Redesigning a helical minibinder against the glycine cleavage system H protein

The surface covered by this binder is an exposed patch on the glycine cleavage system H protein, a small protein that carries reaction intermediates between the enzymes that break down glycine. The patch mixes greasy and acidic character. V38, F39 and L57 on target strands offer hydrophobic surface, with D41 and E59 close by, also on strands. The loop residues L42 and V61 lie at its edges, and helical residues E83, D84 and P86 complete it.

Target: MEKDLKFTTSHEWVRDNGDGTVTVGISDHAQGLLGDVVFVDLPEVDDEVTTGEGFSLVESVKAASDIYSPVTGVIVEINEELEDSPELVNEEPYESGWIARIKLSDSSELESLIPSDTYLESLDEE

The binder is a 75-residue minibinder that meets this patch with two helices and the loop after them.

Starting binder: MNVYALNPEELRIFIVEELLRAIRRGDRERARIYRRMFKIYYRHRGGHDLSDPEDRRRFRQAQIQIHELLQRLQQ

Computed backbone of the complex, before any changes:
Amino acid sequence: MEKDLKFTTSHEWVRDNGDGTVTVGISDHAQGLLGDVVFVDLPEVDDEVTTGEGFSLVESVKAASDIYSPVTGVIVEINEELEDSPELVNEEPYESGWIARIKLSDSSELESLIPSDTYLESLDEE
Amino acid sequence: MNVYALNPEELRIFIVEELLRAIRRGDRERARIYRRMFKIYYRHRGGHDLSDPEDRRRFRQAQIQIHELLQRLQQ
Repeated sequence: MEKDLKFTTSHEWVRDNGDGTVTVGISDHAQGLLGDVVFVDLPEVDDEVTTGEGFSLVESVKAASDIYSPVTGVIVEINEELEDSPELVNEEPYESGWIARIKLSDSSELESLIPSDTYLESLDEE
Repeated sequence: MNVYALNPEELRIFIVEELLRAIRRGDRERARIYRRMFKIYYRHRGGHDLSDPEDRRRFRQAQIQIHELLQRLQQ
């Protein structure tokens, strides 16, 4: 799990690219819960997204699950490799398994996201 | 297979089962076509609520397009 990432309660991760954009994917915990991913319904470039809104979807052998946007902005890039290789979500959730890049409308939203160490502790709670 | 007799959940299950069969056989072309069916199925993001007239219309359009892809697979 990457130390610089921020997280949502629905298990999306956010990497701040430092140029007004972020990269978004699902956490290693999320891919483990889903099992083998067989399809990713990628968003389209230029789609507008709002924090908390479903903008993508994953089909696994177990279930379909929505992916919720952690930020408000505009999709500027999608990971087209997931069209033929959706298993990258399982194999490299923080690297090749990224879903989309979003140009932020409001960079202050990053301050509301869960820091990595806090997210990790939340997974250990029972 | 009569796509038009399937409700939204039955159609989703059909597509995922066929996709899994194609993956197990290593048939990448068939897998790509079934993934395209999923893209059509999810085109409007909100799923398919057949109590909503707009969703019924969108679901019928998805059934038509998916039926056409199934016909191509039989060539």

On helix 1, the binder's L19 and I23 packed on target V38, L20 packed on V61, and R12 formed a salt bridge with E59. On helix 2, R32 paired with D84, R35 hydrogen-bonded to the backbone of V38 while packing on F39 and P86, and F38 packed on F39 and E59. K39 paired with D41 and hydrogen-bonded to the backbone of L42. Y42 packed on F39, L57 and E59 and also hydrogen-bonded to E59. In the loop, R45 paired with D41 and packed on S56. The structures and the verdicts on binding were all computed; none was measured.

Trial 1 tested Y42→L on helix 2. With this mutation introduced, the predicted affinity of the binder for the target fell sharply, so the starting design remained the incumbent. Y42 had combined aromatic packing on F39, L57 and E59 with a hydrogen bond to E59. The model did not place L42 reliably, so its new contacts are unknown. Leucine has no hydroxyl, however, and the loss of that polar contact beside an acidic residue probably contributed.

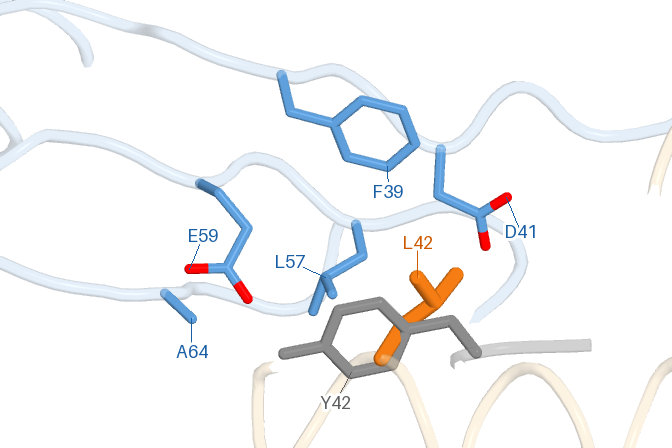
Y42→L in close-up, with the old side chain in gray, the new one in orange, and target residues F39, D41, L57, E59 and A64 in blue. Each close-up shows one of several predicted models, with close polar atoms joined by dashes; some don't hold up in repeat predictions, and the text doesn't count them.

Trial 2 combined I23→M + K39→I + R45→E, touching helix 1, helix 2 and the loop. The predicted binding outcome, with the incumbent as the point of comparison, was a large loss, and the set was dropped. I23 had packed on V38, while K39 and R45 had both paired with D41. None of the replacements was placed with confidence. Swapping two positive side chains near D41 for a neutral and a negative one is a likely contributor, but the trial cannot divide the blame among the three mutations.

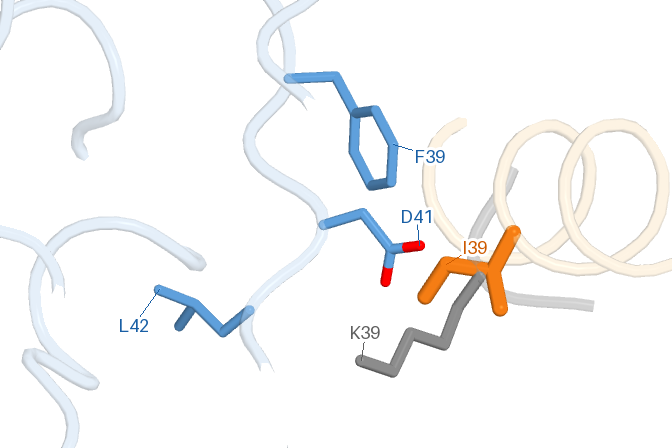
K39→I in close-up, with target residues F39, D41 and L42.

Trial 3 tested F38→L on helix 2. The mutation was predicted to help binding, a plain gain, and L38 entered the incumbent. F38 had packed on both F39 and E59; L38 kept only the packing on F39. Fewer contacts would not suggest a gain, so the contacts leave this result unexplained.

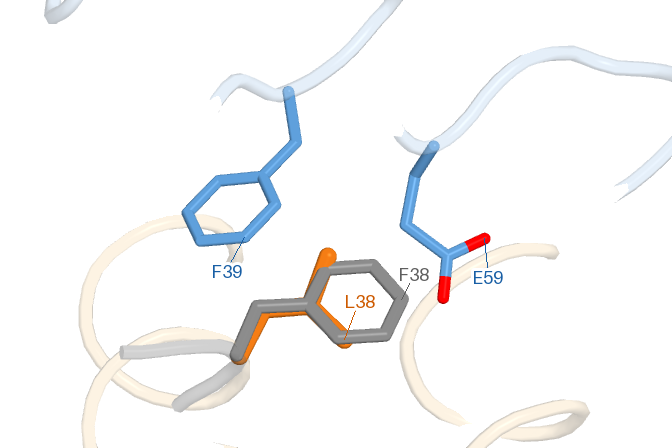
F38→L in close-up, with target residues F39 and E59.

Trial 4 tested Y4→F, in the loop before helix 1. Where this mutation was made, the binder's predicted affinity was preserved, and the incumbent was left unchanged. Neither Y4 nor F4 made a steady contact with the target. Removing a hydroxyl that touches nothing on the partner would be expected to matter little.

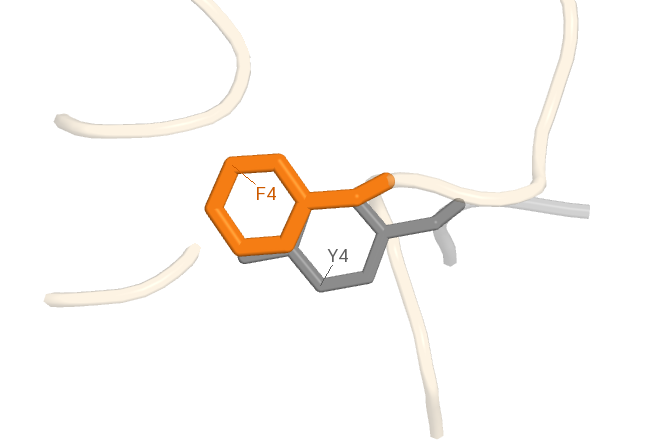
Y4→F in close-up, with no target residue close enough to be drawn.

Trial 5 returned to Y42→L, this time in the incumbent carrying L38. With it introduced, the predicted affinity for the target again fell far, and Y42 was kept. The tyrosine had still been packing on F39, L57 and E59 and hydrogen-bonding to E59, and the leucine again had no reliable placement. The same loss in two backgrounds makes it less likely that the first depended on having F38 alongside.

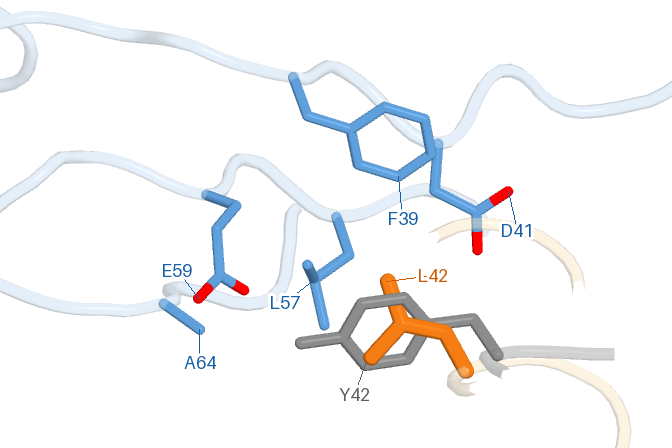
Y42→L in close-up in the L38 background, with target residues F39, D41, L57, E59 and A64.

Trial 6 combined V16→K + L38→F + H48→I, on helix 1, helix 2 and the loop after it. The predicted binding outcome against the incumbent was a plain gain, and all three mutations were carried forward. V16 had made only slight contact with E59. K16 formed a salt bridge with E59, hydrogen-bonded to the backbone of S60 and packed on V61. F38 regained the packing on E59 while keeping F39, and position 48 had no steady target contact before or after. A positive charge facing E59 is a sensible candidate for the benefit, though the trial does not separate it from the other two changes.

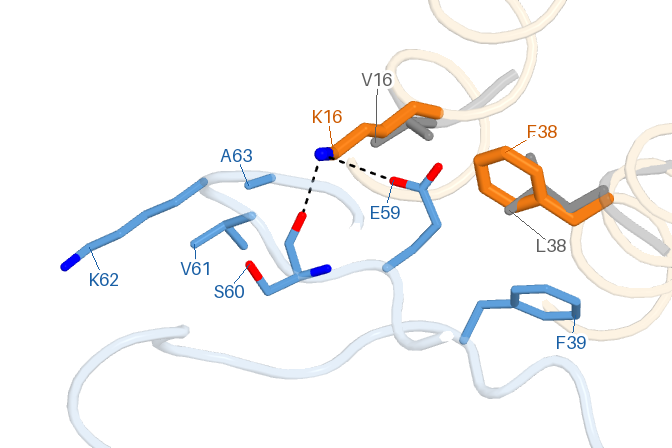
V16→K and L38→F in close-up, with target residues F39, E59, S60, V61, K62 and A63.

Trial 7 tested R35→E on helix 2. The mutation was predicted to hurt binding severely, and R35 stayed. The arginine had hydrogen-bonded to the backbone of V38 and packed on F39 and P86; E35 kept only the packing on F39. R45 gained a salt bridge with D41 and packing on F55, yet the prediction was still much worse. The reversal of charge near the target's acidic E83 and D84 may be part of the reason.

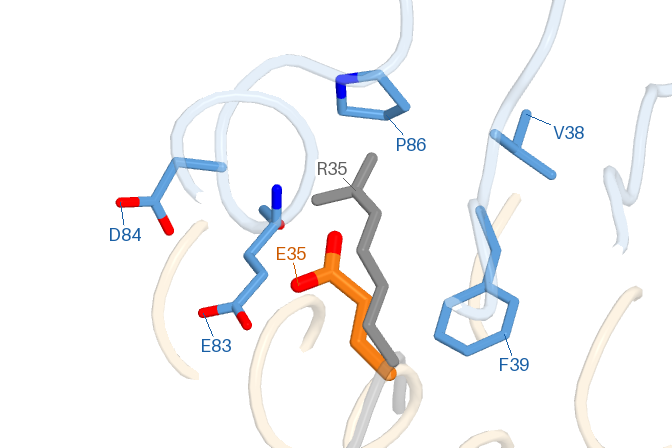
R35→E in close-up, with target residues V38, F39, E83, D84 and P86.

Trial 8 tested R35→Y at the same position. Where this mutation was made, the binder's predicted affinity slipped a long way, and the incumbent stood. Y35 could not be placed confidently, so its contacts cannot be described. Tyrosine is large and can hydrogen-bond, but it lacks arginine's positive charge, which may be what was missed.

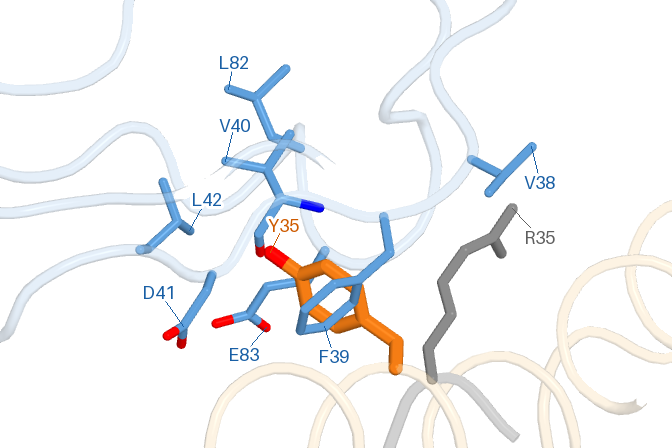
R35→Y in close-up, laid onto the earlier design's pose, with target residues V38, F39, V40, D41, L42, L82 and E83.

Trial 9 combined L20→E + F38→M + Y42→R. With these introduced, the predicted affinity for the target fell heavily, and none was kept. L20 had only grazed V38 and V61, F38 had packed on F39 and E59, and Y42 had packed on F39, D41, L57 and E59 as well as hydrogen-bonding to E59. The new side chains had no dependable positions. Losing the aromatic ring at position 42 probably mattered, but the three effects cannot be separated.

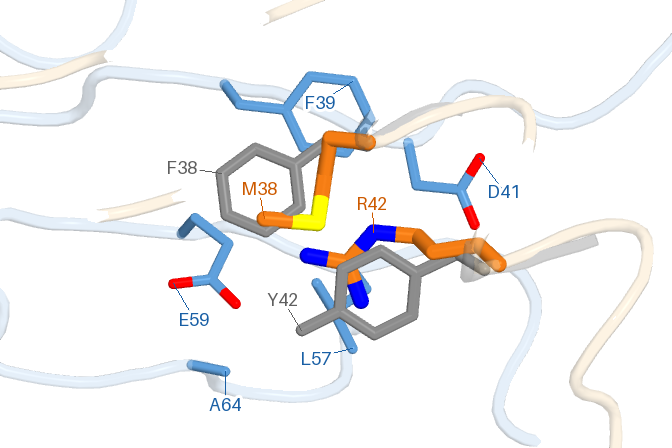
Y42→R and F38→M in close-up, laid onto the earlier design's pose, with target residues F39, D41, L57, E59 and A64.

Trial 10 tested F38→I on its own. The predicted binding outcome, compared with the incumbent, was a large loss, and F38 remained. I38 still packed on F39 but not on E59. Elsewhere K16 gained packing on E59, and L20 packed on V38 and V61. L38 had also lacked the E59 packing and yet had improved an earlier design in the predictions, so that missing contact alone does not account for the result.

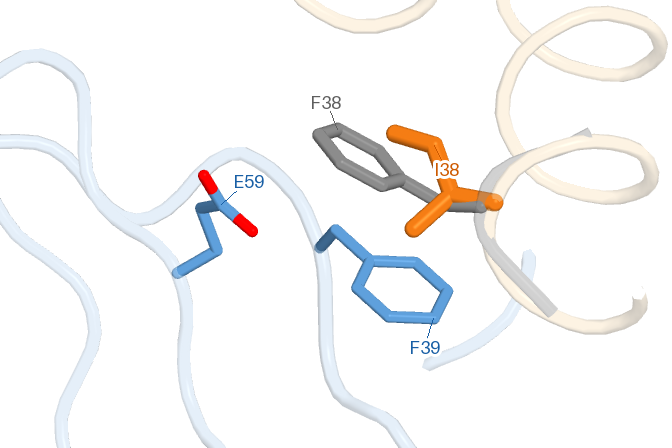
F38→I in close-up, with target residues F39 and E59.

Trial 11 tested L20→V on helix 1. The mutation was predicted to help binding, again a plain gain, and V20 joined the incumbent. Both side chains made only marginal contact with V38 and V61. R45 gained its salt bridge with D41 and packing on S56, but how a change at position 20 would bring that about is not evident from the contacts.

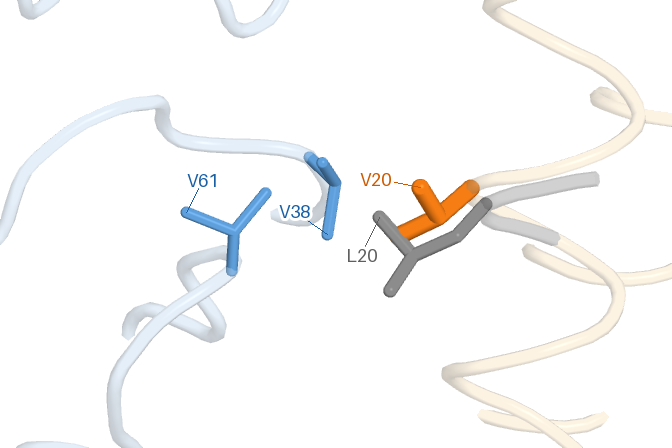
L20→V in close-up, with target residues V38 and V61.

Trial 12 tested F38→Y. Where it was made, the binder's predicted affinity dropped far, and F38 was retained. Y38 kept the packing on F39 and E59 and even added a hydrogen bond to E59, while R45 lost its packing on S56. The added hydroxyl may carry a cost in a mostly greasy contact, but the local contacts alone would not have foretold so large a loss.

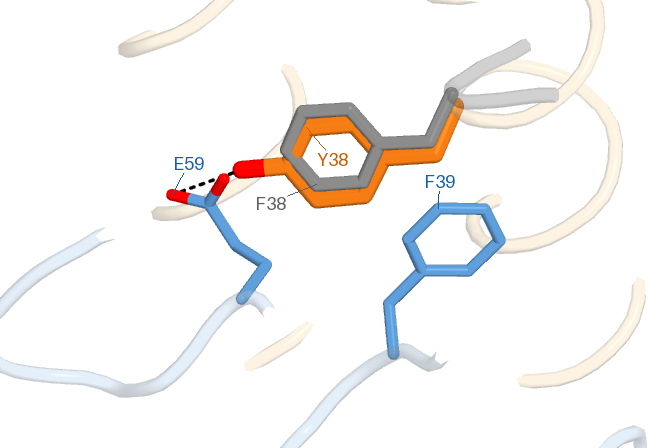
F38→Y in close-up, with target residues F39 and E59.

Trial 13 tested R28→T on helix 2. With this mutation introduced, the predicted affinity held steady, and the incumbent was unchanged. R28 had made only glancing contact with D84, and T28 made no steady contact. So weak an interaction probably contributed little despite the opposite charges.

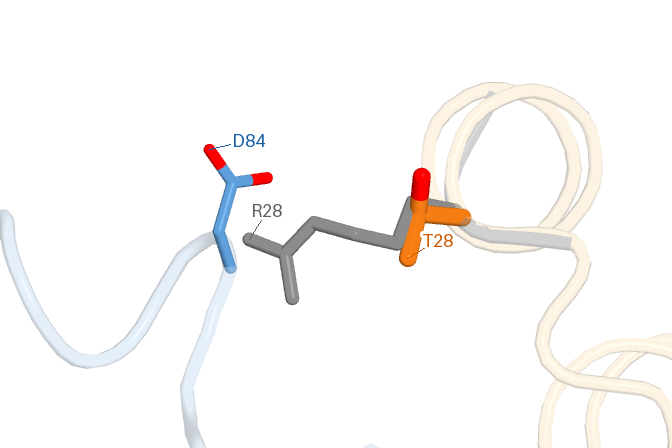
R28→T in close-up, with target residue D84.

Trial 14 tested R35→L. The predicted binding outcome against the incumbent was a large loss, and the arginine stayed. R35 had still been hydrogen-bonding to the backbone of V38 and packing on F39 and P86. L35 was not placed reliably, but leucine can supply neither the charge nor a side-chain hydrogen bond, a likely part of the penalty.

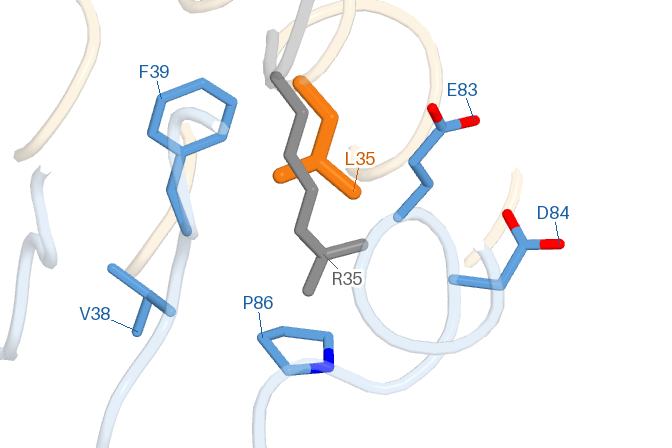
R35→L in close-up, with target residues V38, F39, E83, D84 and P86.

Trial 15 tested L19→M on helix 1. The mutation was predicted to hurt binding badly, and L19 was kept. M19 held on to V38 and added packing on F39, while K39 lost both its salt bridge with D41 and its hydrogen bond to the backbone of L42. Those losses are consistent with the poorer prediction, though why this swap would disturb K39 is unclear.

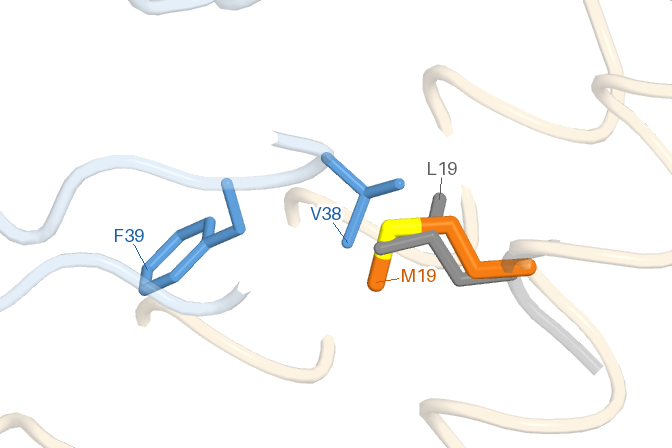
L19→M in close-up, with target residues V38 and F39.

Trial 16 tested K16→S on helix 1. Where it was made, the binder's predicted affinity slipped, a plain loss, and K16 stayed. The lysine had paired with E59 and hydrogen-bonded to the backbone of S60; S16 only skimmed E59. Serine is short and uncharged, so losing the charge pairing is a reasonable explanation.

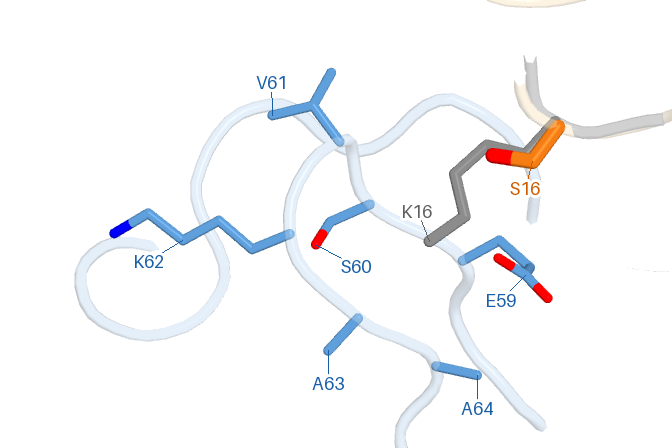
K16→S in close-up, with target residues E59, S60, V61, K62, A63 and A64.

The best design overall was therefore the one set in trial 11. It differs from the start by V16→K, L20→V and H48→I, with phenylalanine back at position 38, and its predicted binding is far better than the starting design's.

Final binder: MNVYALNPEELRIFIKEELVRAIRRGDRERARIYRRMFKIYYRHRGGIDLSDPEDRRRFRQAQIQIHELLQRLQQ

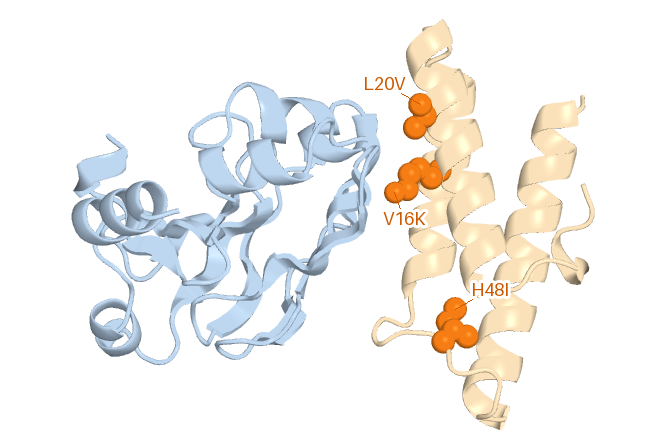
The whole final complex, with the target in pale blue, the binder in pale orange, and the side chains that differ from the start as orange spheres.

For this target, the predictions favor a binder that matches both the greasy strand surface and the acids around it. Position 42 wants tyrosine, which packs on F39, L57 and E59 and hydrogen-bonds to E59; leucine was predicted much worse there twice, as was arginine in a combination. Position 35 wants arginine, since glutamate, tyrosine and leucine were all much worse. Position 16 favors lysine opposite E59, a view supported by the loss with serine. Position 19 favors leucine over methionine against V38.

Position 38 needs more caution. Phenylalanine serves the final design, and leucine helped in an earlier background, but isoleucine and tyrosine were costly, so neither greasiness nor an extra hydrogen bond is a sufficient guide. Valine is preferred to leucine at position 20, for reasons the contacts do not show. K39 and R45, both facing D41, and I23, packed on V38, look worth keeping, but they were changed only together. R12 and R32, paired with E59 and D84, were never tested. Positions 4 and 28 tolerated the changes tried. The main things to avoid are giving up positive charge that is firmly engaged with the target's acids and assuming that a gained contact will bring a better prediction.